Recognition of a nucleotidyl transferase domain protein by a nanobody

The target is a polymerase nucleotidyl transferase domain-containing protein from Synechococcales. Its site spans helices, strands and loops, mixing aromatic and charged side chains with small residues.

Target sequence, possibly a single domain of the protein: MTSIPPPLVTREALRAFTQRLVEHLAPQKVILFGSQARGRARWDSDADILVVMPFEGSSFEQRLTMLQVGASSFPVDLLLCRPEAAAQRYDWGDPFIREALDHGEVLHG

Starting binder, a nanobody: EVQLVESGGGLVQPGGSLRLSCAASGFTLDDYIMAWFRQAPGKEREGVSGINIRRGFTYYADSVKGRFTISSDNAKNTVYLQMNSLRPEDTAVYYCARSFDDKSELFYEADYVYWGKGTLVTVSS

Predicted complex (target, then binder):
């Protein structure tokens, strides 16, 4: 008989992930958004996380570094923006940036 | 093999219009951000417009907002840039570019992996 699996994403796991990012990368902001922040997550839902920080080189390679540093045991969907880009996208009405900044749960910053 | 082929450039009078096309092959448009950049002679290349089909978002540099419209035709795997009310300062080589993925930054050249050879737009009386 199959039981309901425990959630993959917990607040304890999110805090640990965030703390590892803070210790190694010093991000300006780390914000949970999407279904986890709205309280509508399923047991297997990803964590949608916005990270705002300056960086050089491609954001793709920086996101890979963040996933390695964060060492999450759960699926993470990272959105990474430089601070000036986050402001620009907010002004442009980017729905994911606005959701995160306006309604997200701040994990750091 | 990823290829991006721009077309539609030419000579046009101020106030005129052109439509640029970027025919893409070797990938599906919705997995990436597609963008137009331009470079005037002796100047740095700058972002013009971009489209994130998966996330349903288009964006424009302030200098072209209200005059240029980016769109896509996924059946033809093609991105378009409709350029209206053209000005002499819009004269440049226009490049189509594809990002690493659909989470890349807007107008950040380091996030764009594949580039077309460009199409020249000249706005002159």
């Amino acid at each position: 008989m199959t039981s309901i699996p425990p959630p993959l994403v917990t607040r304890e796991a999110l805090r640990a992930f965030t703390q590892r990012l803070v210790e190694h990368l010093a991000p300006q902001k780390v914000i949970l958004f999407g279904s986890q922040a709205r309280g509508r997550a399923r047991w297997d839902s990803d964590a949608d996380i916005l990270v705002v920080m300056p960086f050089e080189g491609s954001s793709f390679e920086q996101r890979l570094t963040m996933l390695q540093v964060g060492a999450s045991s759960f699926p993470v969907d990272l959105l990474l923006c430089r601070p000036e880009a986050a402001a620009q996208r907010y002004d442009w009405g980017d729905p994911f940036i606005r959701e995160a900044l306006d309604h997200g749960e701040v994990l750091h910053g | 093999e990823v290829q991006l082929v721009e077309s539609g450039g030419g000579l046009v009078q101020p106030g005129g219009s052109l439509r640029l096309s970027c025919a893409a092959s070797g990938f599906t448009l919705d997995d990436y951000i597609m963008a137009w950049f331009r470079q005037a002679p002796g100047k740095e290349r700058e972002g013009v417009s971009g489209i994130n089909i998966r996330r349903g978002f288009t964006y424009y540099a302030d200098s072209v907002k209200g005059r240029f419209t980016i769109s896509s035709d996924n059946a033809k795997n093609t991105v378009y840039l409709q350029m209206n009310s053209l000005r002499p300062e819009d004269t440049a080589v226009y490049y189509c570019a594809r990002s690493f993925d659909d989470k890349s930054e807007l107008f950040y050249e380091a996030d764009y992996v594949y580039w077309g050879k460009g199409t020249l737009v000249t706005v002159s009386s």

Residues are numbered sequentially along each chain, not by an antibody scheme. All structures and binding outcomes here are computational estimates, and none has been measured.

The first design carries p.Asp101Val in the binder's CDR3 loop, where the aspartate forms a salt bridge with target Arg63. It ranks far worse than the starting nanobody, which remains the working design. No reliable pose emerges, plausibly because valine leaves the arginine without a countercharge.

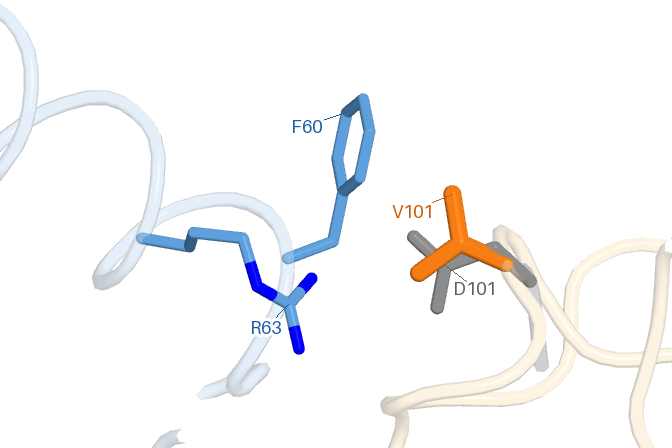
The p.Asp101Val change, with the old side chain gray, the new one orange, and target Phe60 and Arg63 blue. These views use one predicted model apiece and draw its polar contacts as dashes; the discussion ignores those that don't recur across predictions.

The change p.Leu106Ile alters a CDR3 residue resting against target Trp92. Computed binding goes up, and the change is kept. Isoleucine lies against target Arg89 instead. The isomers are similarly hydrophobic, so the gain probably reflects shape, with isoleucine branching closer to the backbone.

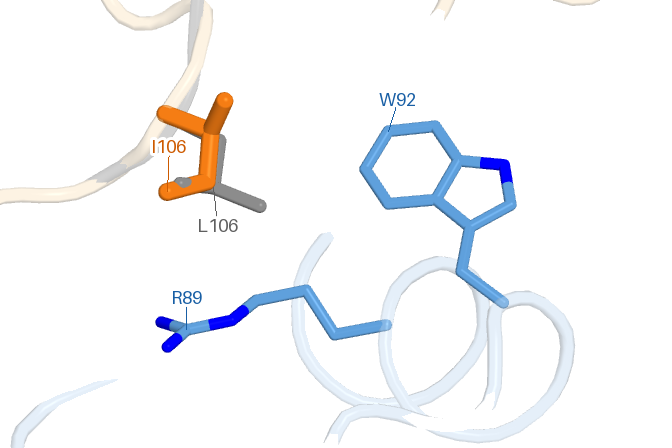
The p.Leu106Ile change beside target Arg89 and Trp92.

In p.Lys103Thr + p.Ile106Phe, the outgoing lysine pairs with target Asp77 and the isoleucine touches target Arg89. This design scores far below the working design. It cannot be placed with confidence; the lost charge, the bulky ring or both may be responsible.

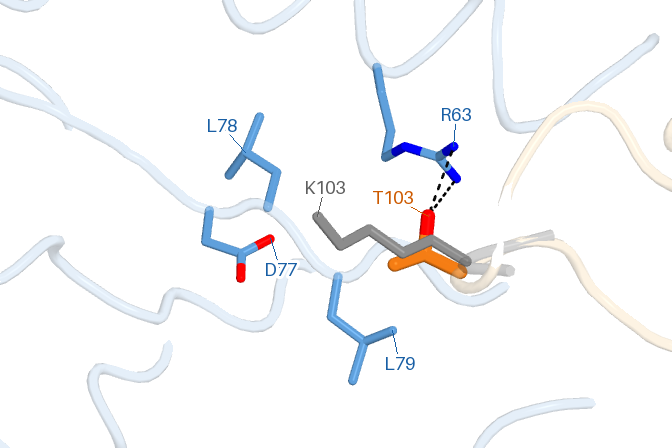
The p.Lys103Thr change near target Arg63, Asp77, Leu78 and Leu79.

Next, p.Asp111Tyr replaces a CDR3 aspartate that sits against target Ser59, hydrogen bonding to its backbone and side chain. Computed binding goes down sharply. The pose is uncertain, and a large ring probably cannot reproduce the compact carboxylate's bonds.

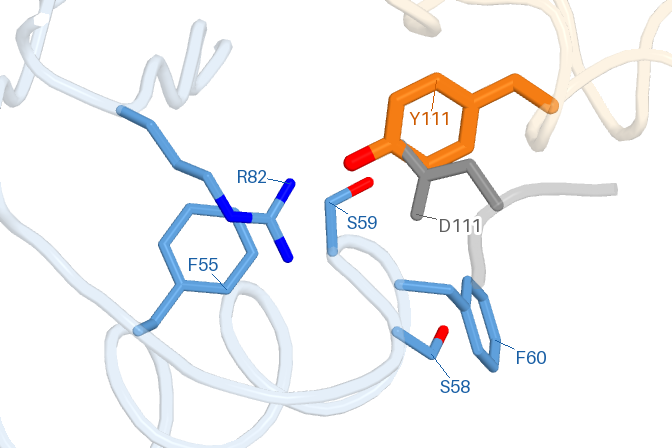
The p.Asp111Tyr change among target Phe55, Ser58, Ser59, Phe60 and Arg82.

With p.Phe100Leu, CDR3 gives up a ring that lies against target Ser58 and Phe60. The design ranks far worse. Leucine reaches only Phe60 and may fit it less well than the flat ring does.

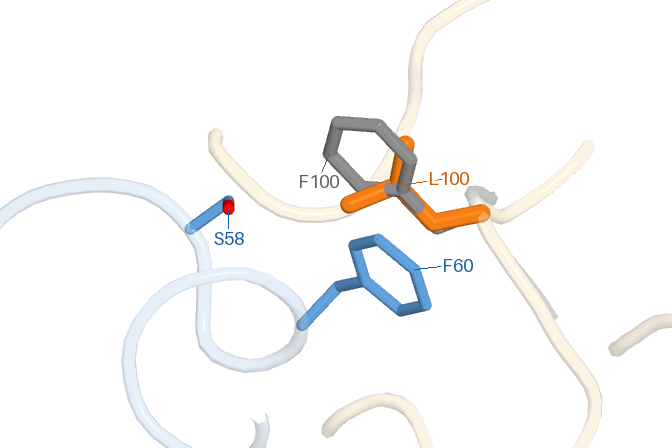
The p.Phe100Leu change beside target Ser58 and Phe60.

The pair p.Asn52Met + p.Ala110Ser alters a CDR2 asparagine with no consistent target contact and a CDR3 alanine touching target Gly57. It scores above the working design, and both changes carry forward. Methionine reaches target Phe96, while serine touches target Gly57 and Ser58 and hydrogen bonds to the Gly57 backbone. Binder Tyr108 trades target Phe55 for Ala85, and binder Glu105 keeps only its salt bridge to target Arg82. Either new side chain could account for the gain.

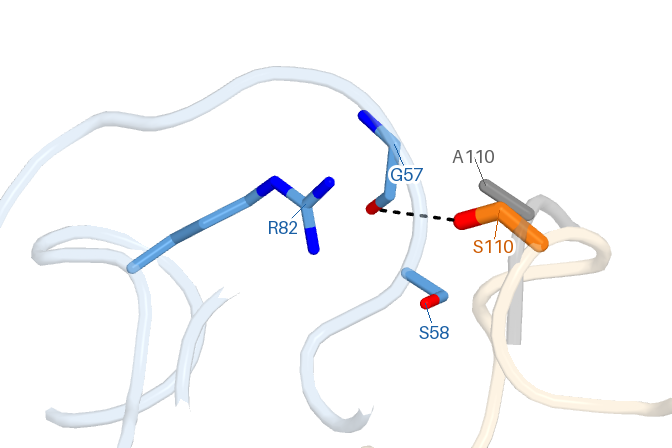
The p.Ala110Ser change near target Gly57, Ser58 and Arg82.

In CDR2, p.Arg55Ile replaces an arginine leaning on target Phe96. The change is predicted to boost binding and joins the working design. Isoleucine retains that contact, and binder Glu105 now touches target Cys81. A compact hydrocarbon probably suits the nonpolar ring better than a long, flexible, charged chain.

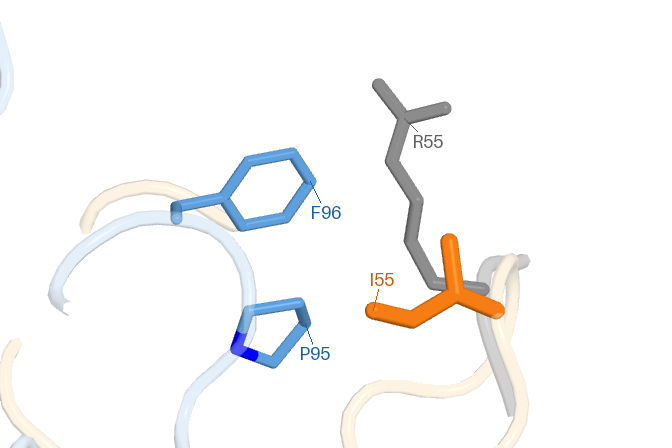
The p.Arg55Ile change beside target Pro95 and Phe96.

The design p.Asp101Asn + p.Glu105Arg alters CDR3 acids that form salt bridges with target Arg63 and Arg82, respectively; the glutamate also touches Cys81. It ranks far worse. No dependable pose is found. Neutralizing one charge and reversing the other likely spoils the match to these arginines, though the effects cannot be separated.

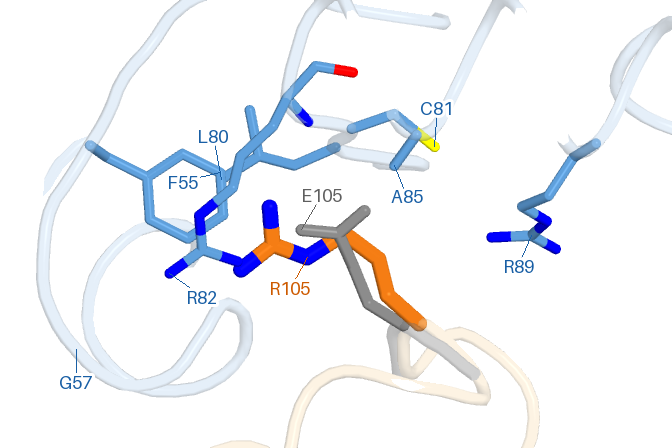
The p.Glu105Arg change, laid onto the earlier design's pose, near target Cys81, Arg82 and Arg89.

The change p.Phe100Ile returns to the ring touching target Ser58 and Phe60. Computed binding is about unchanged, and phenylalanine stays. Isoleucine contacts only Phe60, and binder Ser110 also loses Ser58. Leucine gave up Ser58 too, so the contacts do not explain why the isomers fare so differently.

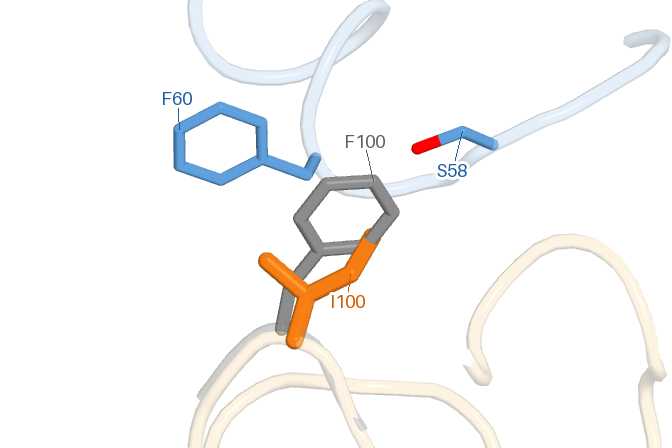
The p.Phe100Ile change beside target Ser58 and Phe60.

In p.Tyr59Arg, the original CDR2 tyrosine rests on target Trp92 and Asp94 and hydrogen bonds to the latter. The design scores far below the working design. Arginine keeps Trp92 but forms no salt bridge with Asp94. Although binder Phe57 gains Trp92, binder Ile55, Glu105 and Ile106 all lose packing, suggesting that tyrosine helps seat both loops.

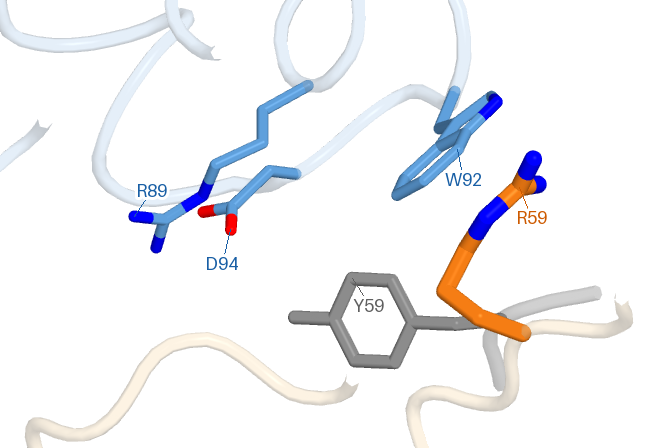
The p.Tyr59Arg change near target Arg89, Trp92 and Asp94.

The double reversion p.Ile106Leu + p.Ser110Ala removes the isoleucine on target Arg89 and the serine on target Gly57 and Ser58. Computed binding goes down. Leucine touches both Arg89 and Trp92, so reaching Arg89 is unlikely to be isoleucine's whole advantage. Alanine keeps only the packing against Gly57, and among other shifts binder Tyr59 loses target Asp94. The result fits the earlier preference for isoleucine without isolating serine's contribution.

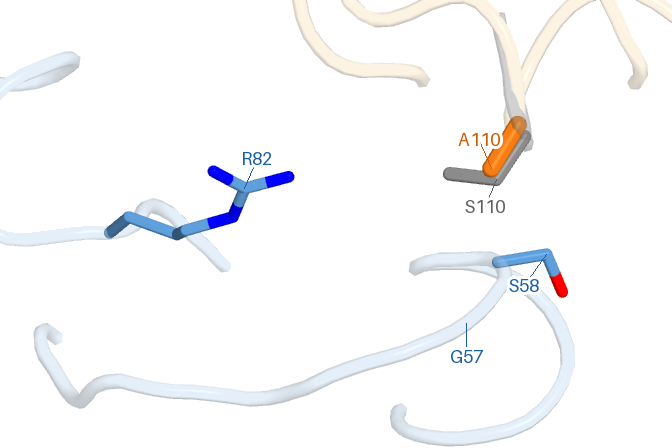
The p.Ser110Ala change near target Gly57, Ser58 and Arg82.

With p.Asp111Thr, a small, neutral polar residue replaces the aspartate hydrogen bonded to target Ser59. This is predicted to diminish binding greatly. Threonine only grazes Ser59, and binder Ser110 loses its packing on target Gly57. Contacts gained elsewhere do not compensate, suggesting that a hydroxyl cannot stand in for the carboxylate.

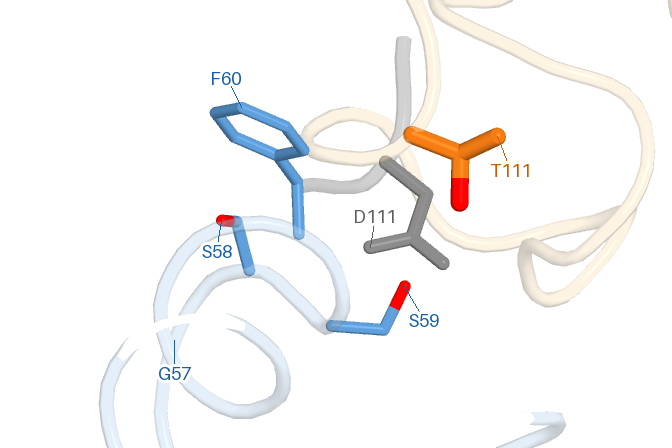
The p.Asp111Thr change along target Gly57, Ser58, Ser59 and Phe60.

The change p.Phe57Tyr adds a hydroxyl to the CDR2 ring lying across target Gly93, Asp94 and Pro95. The design ranks worse. Tyrosine hydrogen bonds to the backbone of target Trp92 and Gly93 but loses the packing on Gly93. The new bonds may not repay the cost of stripping water from the hydroxyl.

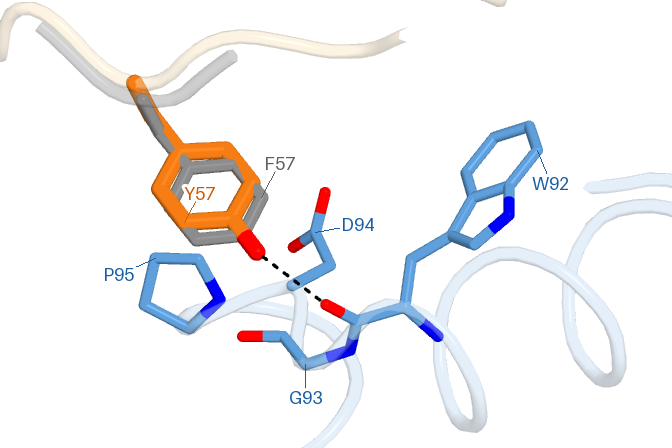
The p.Phe57Tyr change beside target Trp92, Gly93, Asp94 and Pro95.

In p.Glu105Leu, the departing glutamate touches target Cys81 and pairs with Arg82. Computed binding goes down steeply. Leucine contacts target Ser59 and Cys81, while binder Tyr108 takes over target Gly57 from binder Ser110. The missing salt bridge is the likely cause, perhaps compounded by this rearrangement.

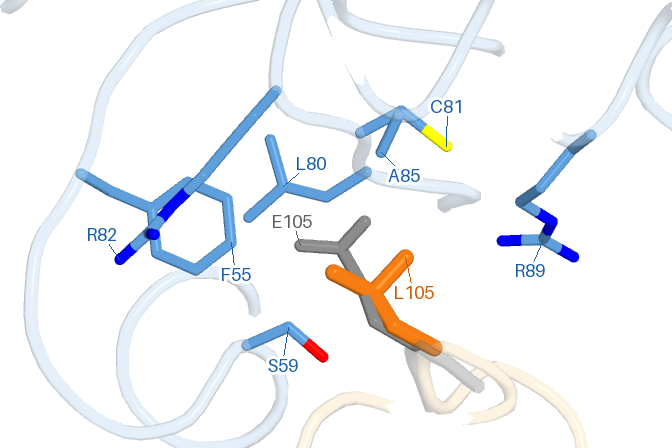
The p.Glu105Leu change near target Ser59, Cys81 and Arg82.

The design p.Ser110Ile replaces the serine that touches target Gly57 and Ser58 and bonds to the glycine's backbone. It scores about level with the working design, which keeps serine. Isoleucine preserves the packing without the hydrogen bond. That bond thus seems dispensable, although new contacts from binder Glu105 to the target Arg82 backbone and from binder Ile106 to target Trp92 may compensate.

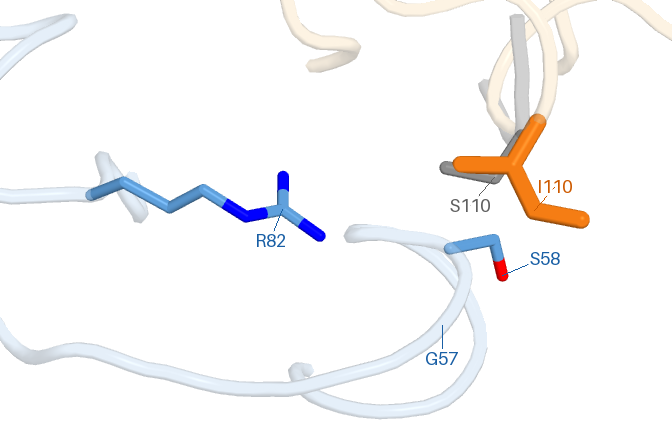
The p.Ser110Ile change near target Gly57, Ser58 and Arg82.

With p.Asp111Pro, proline takes the place of the aspartate that engages target Ser59. The design ranks far worse. Its placement is unresolved; proline's side chain cannot hydrogen bond, and its ring may distort CDR3.

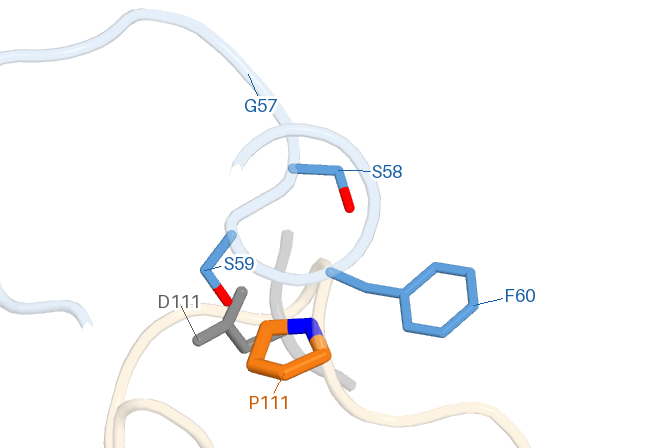
The p.Asp111Pro change along target Gly57, Ser58, Ser59 and Phe60.

The best design overall carries p.Asn52Met + p.Arg55Ile + p.Leu106Ile + p.Ala110Ser. It ranks far better than the start and has a confidently predicted interface.

Its sequence is: EVQLVESGGGLVQPGGSLRLSCAASGFTLDDYIMAWFRQAPGKEREGVSGIMIRIGFTYYADSVKGRFTISSDNAKNTVYLQMNSLRPEDTAVYYCARSFDDKSEIFYESDYVYWGKGTLVTVSS

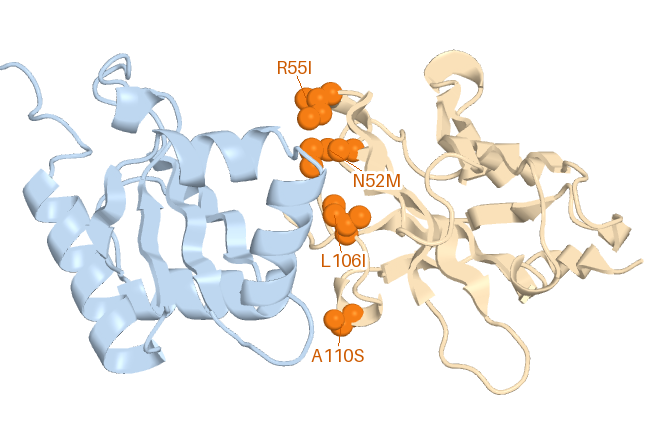
The whole final complex, with the target pale blue, the binder pale orange, and side chains that differ from the start as orange spheres.

The predictions favor a binder whose CDR3 matches the target's polar groups: Asp101 and Glu105 opposite target Arg63 and Arg82, and Asp111 hydrogen bonded to target Ser59. Every design replacing one of these acids ranks far worse. Binder Lys103 pairs with target Asp77, though it is never tested alone. Elsewhere in CDR3, position 106 prefers isoleucine to leucine, position 100 accepts phenylalanine or isoleucine but not leucine, and position 110 tolerates serine or isoleucine.

Against the target stretch from Trp92 to Phe96, the predictions favor largely nonpolar binder side chains: Ile55, Phe57 and Tyr59, alongside Met52 and Phe107, whose individual contributions are untested. They disfavor arginine at binder positions 55 and 59, and tyrosine at 57 despite its added hydrogen bonds.